The target is a DUF3833 domain-containing protein from Rhodospirillaceae.

Target sequence: MDMEVRSLTKPQLRLEEYFPGRTRAYGIFQDRFGKLRRRFLVEIAGTLNGSLLTLVENFCYDDGEREQRTWSIKCLDHGLYEGHTDGVLGTAQGAGQENVLNWSYSFALPIGERRWKVRFNDWFFLHEDDVLFNRAEISKFGIRLGEATMVFHKLD

Starting minibinder: SYLEALIKTFEGIEDVLIVLLILTKIAIDHFKDRKQAGKNAGDRAEERFSQRQAIILQKILRVLQRLNRKAIKKRRAAQAALARAQQ

In silico complex, binder last:
Amino acid sequence: MDMEVRSLTKPQLRLEEYFPGRTRAYGIFQDRFGKLRRRFLVEIAGTLNGSLLTLVENFCYDDGEREQRTWSIKCLDHGLYEGHTDGVLGTAQGAGQENVLNWSYSFALPIGERRWKVRFNDWFFLHEDDVLFNRAEISKFGIRLGEATMVFHKLD
Amino acid sequence: SYLEALIKTFEGIEDVLIVLLILTKIAIDHFKDRKQAGKNAGDRAEERFSQRQAIILQKILRVLQRLNRKAIKKRRAAQAALARAQQ
């Protein structure tokens, strides 16, 4: 088969279609100079109840640290989303079209006795065979501090 | 109130200093890596340049840390004064 005659498709990405069930993601975090800082694994259990998608994410980092995060995501019309997780300031907002989805929010990181506001700007790209890529940018005052890259695989 | 505005001012200063501290630490680590890579490649000019940048950045880091401690102290003093004024 000639590889040049095969074209890639743009499968439709809807969070409420992709995440119900079990999903596993492999990720890395790099600083602004591209240096690898952390590697991590995420196991995600998604449930859909009406228009409410709940994602329970269990992180395992390369230093043995573990973290659990629960997202509550309201699925709106026209590929729009609103979400919340502990630490989000206001509402996380998602907008999808075709195989692409943007997810953005402000987050209050606890640093000592204060909460430090940062911005997350995430892009998701759905490829064939339910392979989902995510690139997340973390910034403050418009200055990029680092980025995470994740690849998701459906387990069931 | 004046004290509430002062608290917010120092919180803003602390936020800026935290960004600068993070960027400086990342830059220090970057130049330490470049120094080692220059040494491994036998590139003395790169090794010495990178070492000098890391030293300069470490001095900047110490200044930023001191400024951050000062801002925290002033914010805490304003918070204590506000608490006393509200008794």
């Amino acid at each position: 088969m000639d590889m040049e005659v095969r074209s890639l498709t743009k499968p439709q990405l809807r969070l409420e279609e992709y995440f119900p069930g079990r999903t596993r993601a492999y990720g890395i975090f790099q600083d602004r100079f591209g240096k690898l800082r952390r590697r991590f694994l995420v196991e995600i259990a998604g449930t859909l109840n009406g228009s409410l998608l709940t994602l329970v994410e269990n992180f395992c980092y390369d230093d043995g640290e573990r973290e659990q995060r629960t997202w509550s995501i309201k699925c709106l019309d026209h590929g729009l989303y609103e979400g919340h997780t502990d630490g989000v300031l206001g509402t996380a907002q998602g907008a999808g079209q075709e195989n692409v989805l943007n997810w953005s929010y402000s987050f209050a990181l606890p640093i000592g006795e204060r909460r430090w506001k940062v911005r997350f700007n995430d892009w998701f790209f759905l490829h064939e065979d339910d392979v989902l890529f995510n690139r997340a940018e973390i910034s403050k005052f418009g200055i990029r501090l680092g980025e995470a890259t994740m690849v998701f695989h459906k387990l069931d | 109130s004046y004290l509430e505005a002062l608290i917010k001012t120092f919180e803003g200063i602390e936020d800026v200093l935290i960004v600068l501290l993070i960027l400086t630490k990342i830059a220090i680590d970057h130049f330490k890596d470049r120094k080692q890579a220059g040494k491994n490649a036998g590139d003395r000019a790169e090794e010495r340049f990178s070492q000098r940048q890391a030293i300069i950045l470490q001095k900047i880091l110490r200044v930023l840390q001191r400024l951050n401690r000062k801002a925290i102290k002033k914010r805490r003093a304003a918070q204590a004064a506000l608490a006393r004024a509200q008794q």

All structures and changes in binding described here are computed predictions, and none has been checked by experiment.

What happens when the starting binder's Leu21 changes to Ile and Ile26 to Tyr, both in its first helix?

Result: A large predicted gain makes this the current lead. Position 21 has no lasting contact with the target either way. Tyr26 keeps isoleucine's contacts with target Asp31 and Phe33 and also reaches Arg37. An aromatic ring plausibly suits this patch, since it can lie against both phenylalanine and arginine, but the trial cannot separate the two changes.

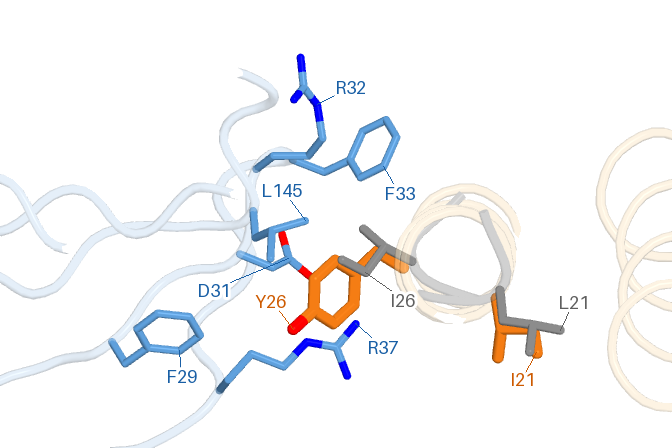
Ile26 to Tyr and Leu21 to Ile near target Asp31, Phe33 and Arg37, with old side chains gray, new ones orange and target residues blue. These views use one predicted model apiece and draw its polar contacts as dashes; a bond that most other predictions lack is treated as absent in the text.

How does the current lead respond to changing Val19 to Leu, also in the first helix?

Result: The change brings a predicted gain and is carried forward into the current lead. Both side chains rest against target Trp116, Lys140 and Phe141. Leucine is longer and may fill this largely nonpolar space more snugly.

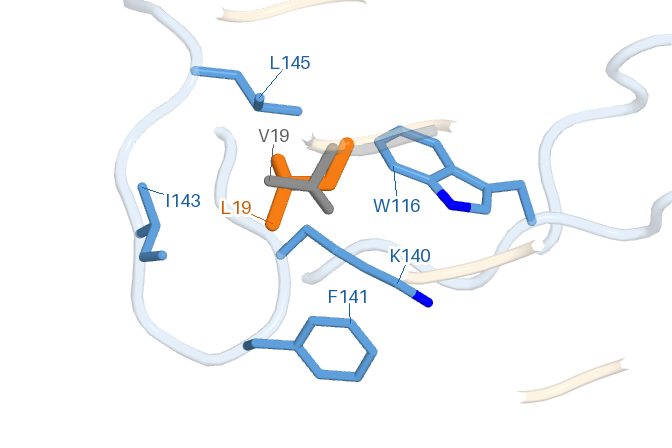
Val19 to Leu beside target Trp116, Lys140 and Phe141.

What if binder Glu11 changes to Asp and Asp33 to Gln, toward opposite ends of that helix?

Result: The pair gives a predicted loss and is dropped. Asp11 keeps the salt bridge to target Arg114 and adds a backbone hydrogen bond, but lacks glutamate's close packing. Neutral Gln33 touches target Lys35 without the former salt bridge. Either difference could be responsible.

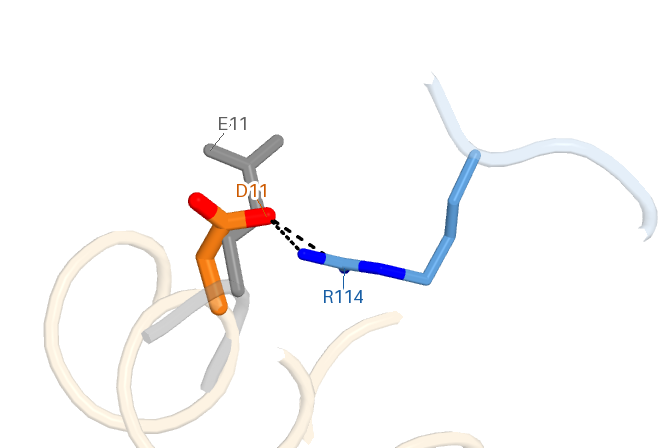
Glu11 to Asp beside target Arg114.

How does the binder fare with Tyr26 to Lys and, in its second helix, Arg76 to Asn?

Result: The predicted loss is large, and no reliable bound arrangement emerges. In the current lead, which stays, Tyr26 lies against target Asp31, Phe33 and Arg37, while Arg76 pairs with target Glu113. Lysine would trade the ring for a positive charge near Arg37, and asparagine cannot form a salt bridge.

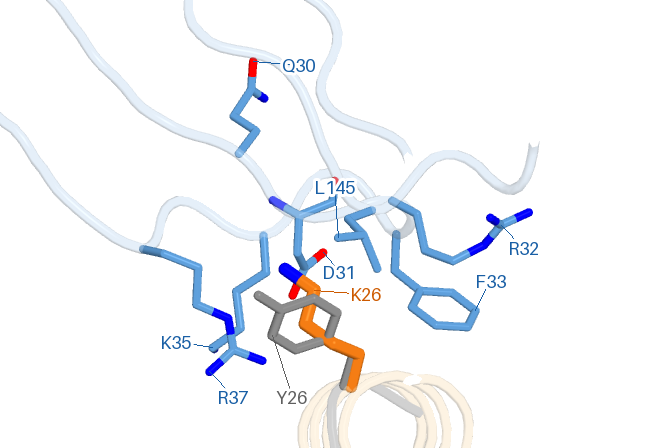
Tyr26 to Lys, laid onto the current lead's pose, near target Asp31, Phe33 and Arg37.

What does changing binder Ile18 to Glu do?

Result: It causes a large predicted loss, leaving the binder's placement uncertain, and is discarded. Ile18 nestles among target Ile111, Arg114 and Trp116. Although glutamate could in principle pair with the arginine, burying a charge beside the two hydrophobic residues probably costs more.

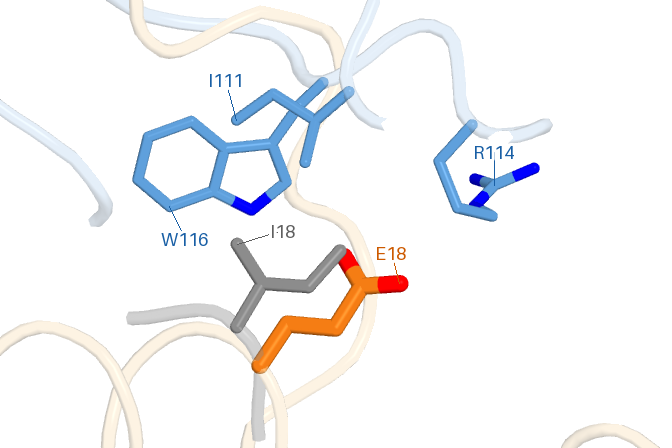
Ile18 to Glu, laid onto the current lead's pose, among target Ile111, Arg114 and Trp116.

And if binder Tyr26 changes to Phe?

Result: Predicted binding is essentially unchanged, and the current lead keeps Tyr. Phenylalanine meets the same target residues, Asp31, Phe33 and Arg37, which suggests that the ring does the work and the hydroxyl adds little.

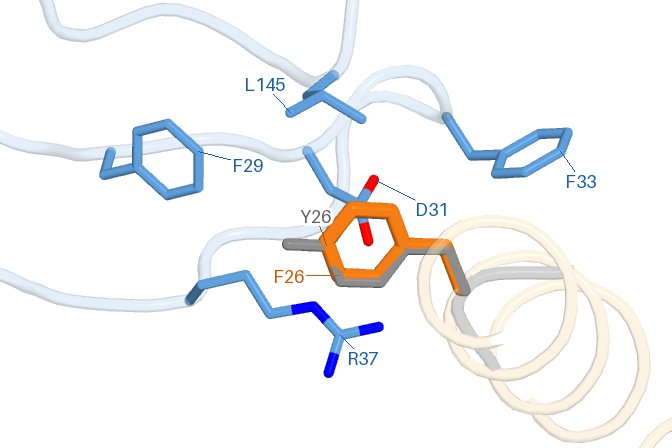
Tyr26 to Phe beside target Asp31, Phe33 and Arg37.

What follows from changing binder Arg76 to Met?

Result: There is no clear predicted gain or loss, so Arg stays. Methionine only grazes target Glu113, giving up the salt bridge, while binder Glu14 and Asp15 form new ones with target Arg114 and Lys140. The bridge from position 76 appears dispensable, which points toward Lys26 as the likelier problem in the earlier pair.

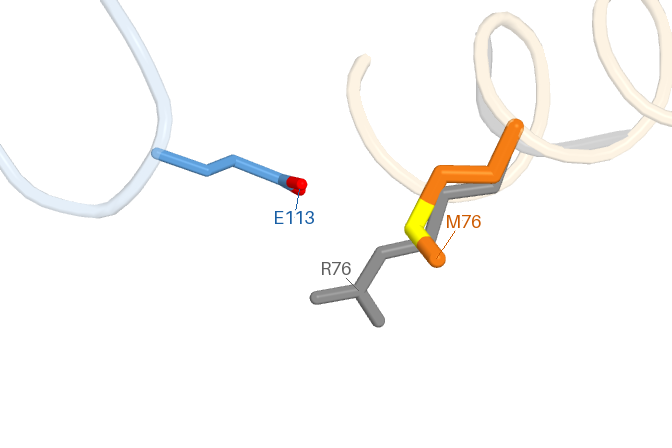
Arg76 to Met beside target Glu113.

How do Ala27 to Glu and Asp33 to Glu work together in the binder's first helix?

Result: They produce a predicted loss and are not kept. Position 27 still touches target Phe33, and binder Glu33 retains the salt bridge to target Lys35 while lying closer along it. Binder Asp29, however, loses its packing with target Arg37. A charge beside the target's phenylalanine may be unwelcome, though neither change is tested alone.

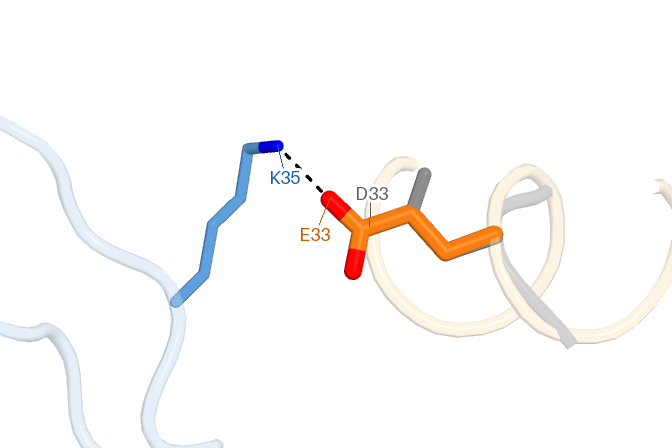
Asp33 to Glu beside target Lys35.

What is the effect of changing binder Ile22 to Tyr?

Result: A predicted loss leaves the current lead in place. Isoleucine sits against target Trp116, whereas tyrosine finds no consistent partner. The larger, more rigid side chain seems to fit this spot poorly.

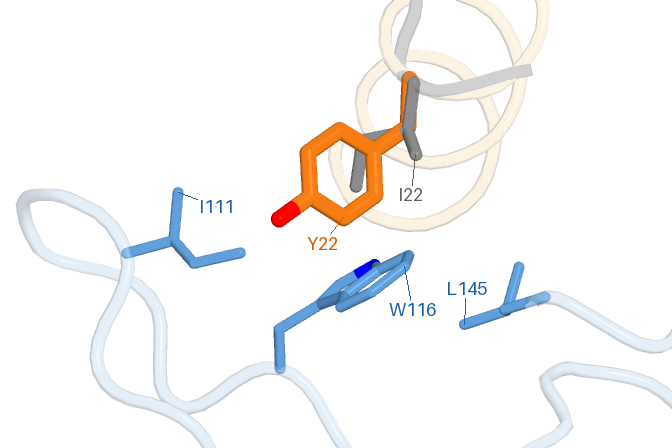
Ile22 to Tyr near target Ile111, Trp116 and Leu145.

What about Ile22 to Phe, combined with Glu11 to Asp?

Result: This binder shows a predicted loss and is set aside. Phe22 keeps contact with target Trp116 and reaches Ile111, but binder Ile18 loses its own contact with Ile111, so the ring may be displacing a neighbor. Asp11 again holds the salt bridge to target Arg114 without glutamate's packing, and could share the blame.

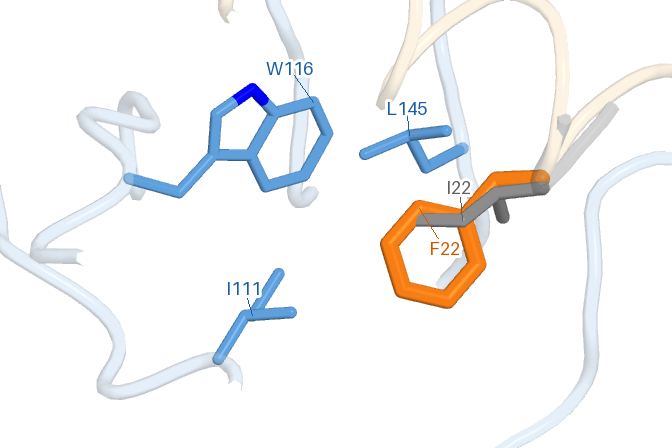
Ile22 to Phe near target Ile111, Trp116 and Leu145.

What happens with Glu11 to Leu in the binder's first helix and Arg75 to Ile in its second?

Result: The outcome is a large predicted loss, and neither change is kept. The salt bridges from these positions to target Arg114 and Glu113 both vanish: Leu11 only brushes Arg114, and Ile75 makes no lasting contact. The binder also shifts, loosening its contacts with target Ile111 and Trp116. The charge pairs may together help hold it in position.

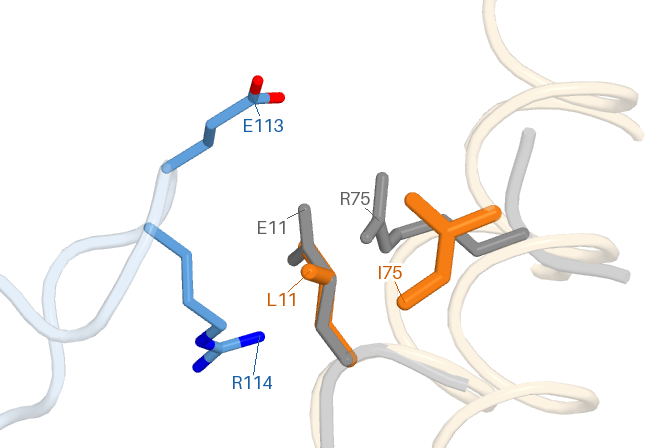
Glu11 to Leu and Arg75 to Ile near target Glu113 and Arg114.

How does changing binder Leu19 to Lys turn out?

Result: With a large predicted loss and no dependable model of the complex, the change is rejected. Leucine lies between target Trp116, Lys140 and Phe141. Lysine would bring a charge among the aromatic rings and close to another lysine, both likely to be unfavorable.

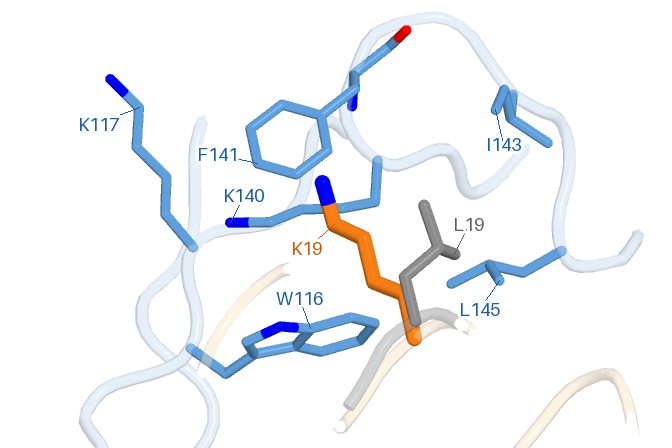
Leu19 to Lys, laid onto the current lead's pose, near target Trp116, Lys140 and Phe141.

What comes of changing binder Arg76 to Lys?

Result: Predicted binding holds about level, and the current lead stands. Lysine preserves the salt bridge to target Glu113, although binder Arg75 loses its own. Together with the methionine trial, this suggests a tolerant position.

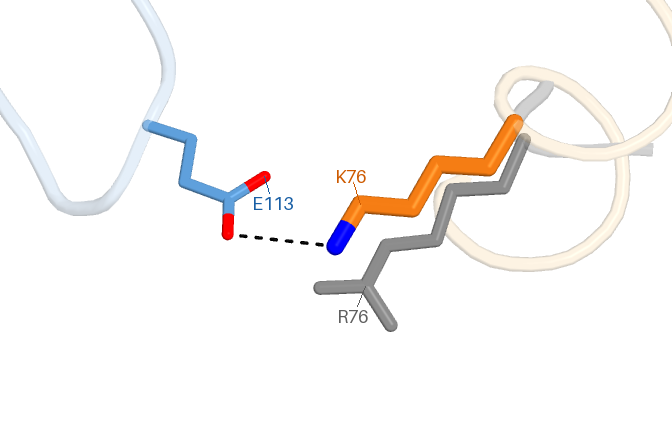
Arg76 to Lys beside target Glu113.

What if binder Ile22 changes to Leu and Tyr26 to Lys?

Result: A large predicted loss rules the pair out, and the binder cannot be placed with any certainty. Leucine is a mild substitute for the isoleucine against target Trp116, whereas lysine removes the ring beside target Phe33 and Arg37. Lys26 is the stronger suspect, having appeared in an earlier large predicted loss, but it is never tested alone.

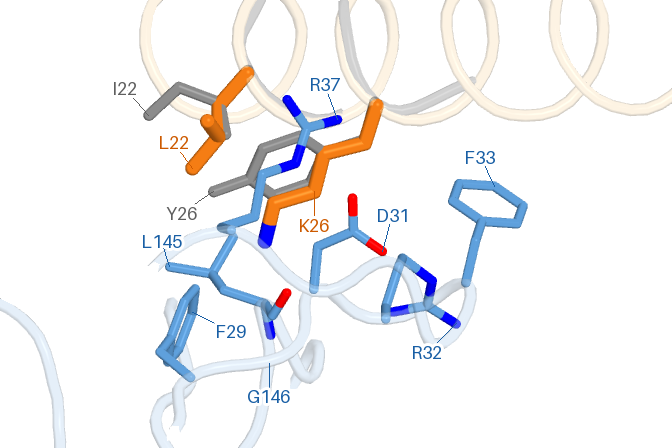
Tyr26 to Lys and Ile22 to Leu, laid onto the current lead's pose, near target Asp31, Phe33, Arg37 and Leu145.

How does the first helix respond to Ile18 to Pro with Leu23 to Val?

Result: The binder suffers a large predicted loss, with no trustworthy bound structure, so both changes are dropped. Proline tends to break helices and would remove the isoleucine that meets target Ile111, Arg114 and Trp116. Leu23 only skims the target, including Ile143 and Leu145, so proline is the more plausible cause.

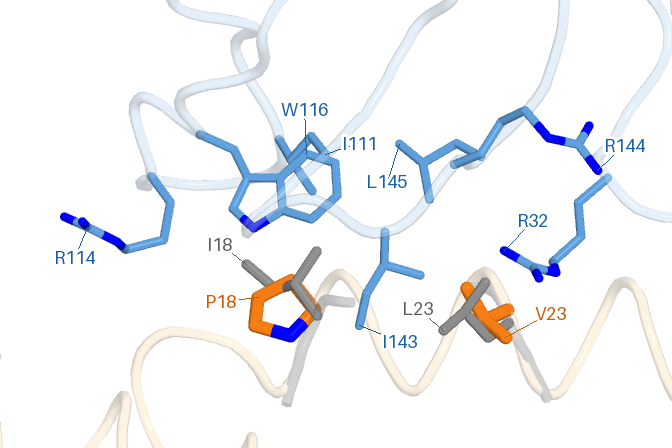
Leu23 to Val and Ile18 to Pro, laid onto the current lead's pose, near target Ile111, Trp116, Ile143 and Leu145.

What does changing binder Leu19 to Tyr do?

Result: It gives a predicted loss, and Leu stays. Tyrosine keeps leucine's contacts with target Trp116, Lys140 and Phe141, extends to Ile143 and Leu145, and hydrogen bonds to the backbone of Lys140 and Ile143. These added contacts do not explain the outcome; strain or the cost of burying a hydroxyl may outweigh them.

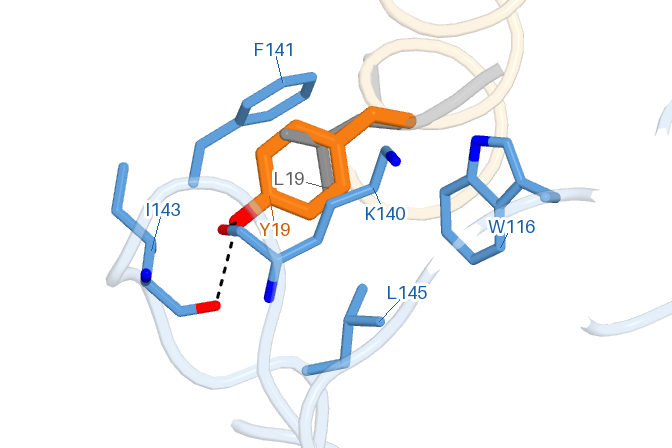
Leu19 to Tyr among target Trp116, Lys140, Phe141, Ile143 and Leu145.

The best design overall combines Val19 to Leu, Leu21 to Ile and Ile26 to Tyr, for a large predicted gain over the start and a confidently modelled interface.

Final sequence: SYLEALIKTFEGIEDVLILLIILTKYAIDHFKDRKQAGKNAGDRAEERFSQRQAIILQKILRVLQRLNRKAIKKRRAAQAALARAQQ

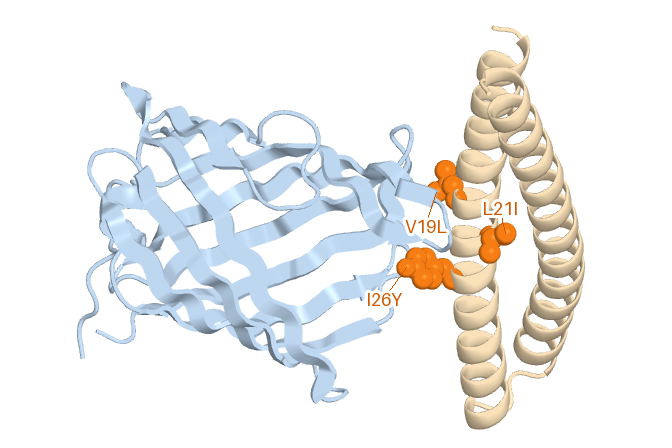
The final complex, with the target pale blue, the binder pale orange and side chains that differ from the start as orange spheres.

Against this target, the predictions favor a helix that covers the patch around target Trp116 with medium-sized aliphatic side chains: Ile at binder position 18, Leu at 19 and Ile at 22. At binder position 26 they favor an aromatic ring, Tyr or Phe, against target Asp31, Phe33 and Arg37.

Around this core, the favored design pairs opposite charges: binder Glu11 and Asp15 with target Arg114, binder Asp29 with target Arg37, binder Asp33 with target Lys35, and binder Arg75 with target Glu113. Binder position 76 accepts Arg, Lys or Met.

The predictions argue against Glu at binder position 18, Lys at 19, and Tyr at 19 or 22, even where it adds contacts. From paired changes, and so less firmly, they also discourage Lys at 26, Pro at 18, Phe at 22, Asp at 11, acidic residues lengthened or added at 33 and 27, and removing the charges at 11 and 75 together.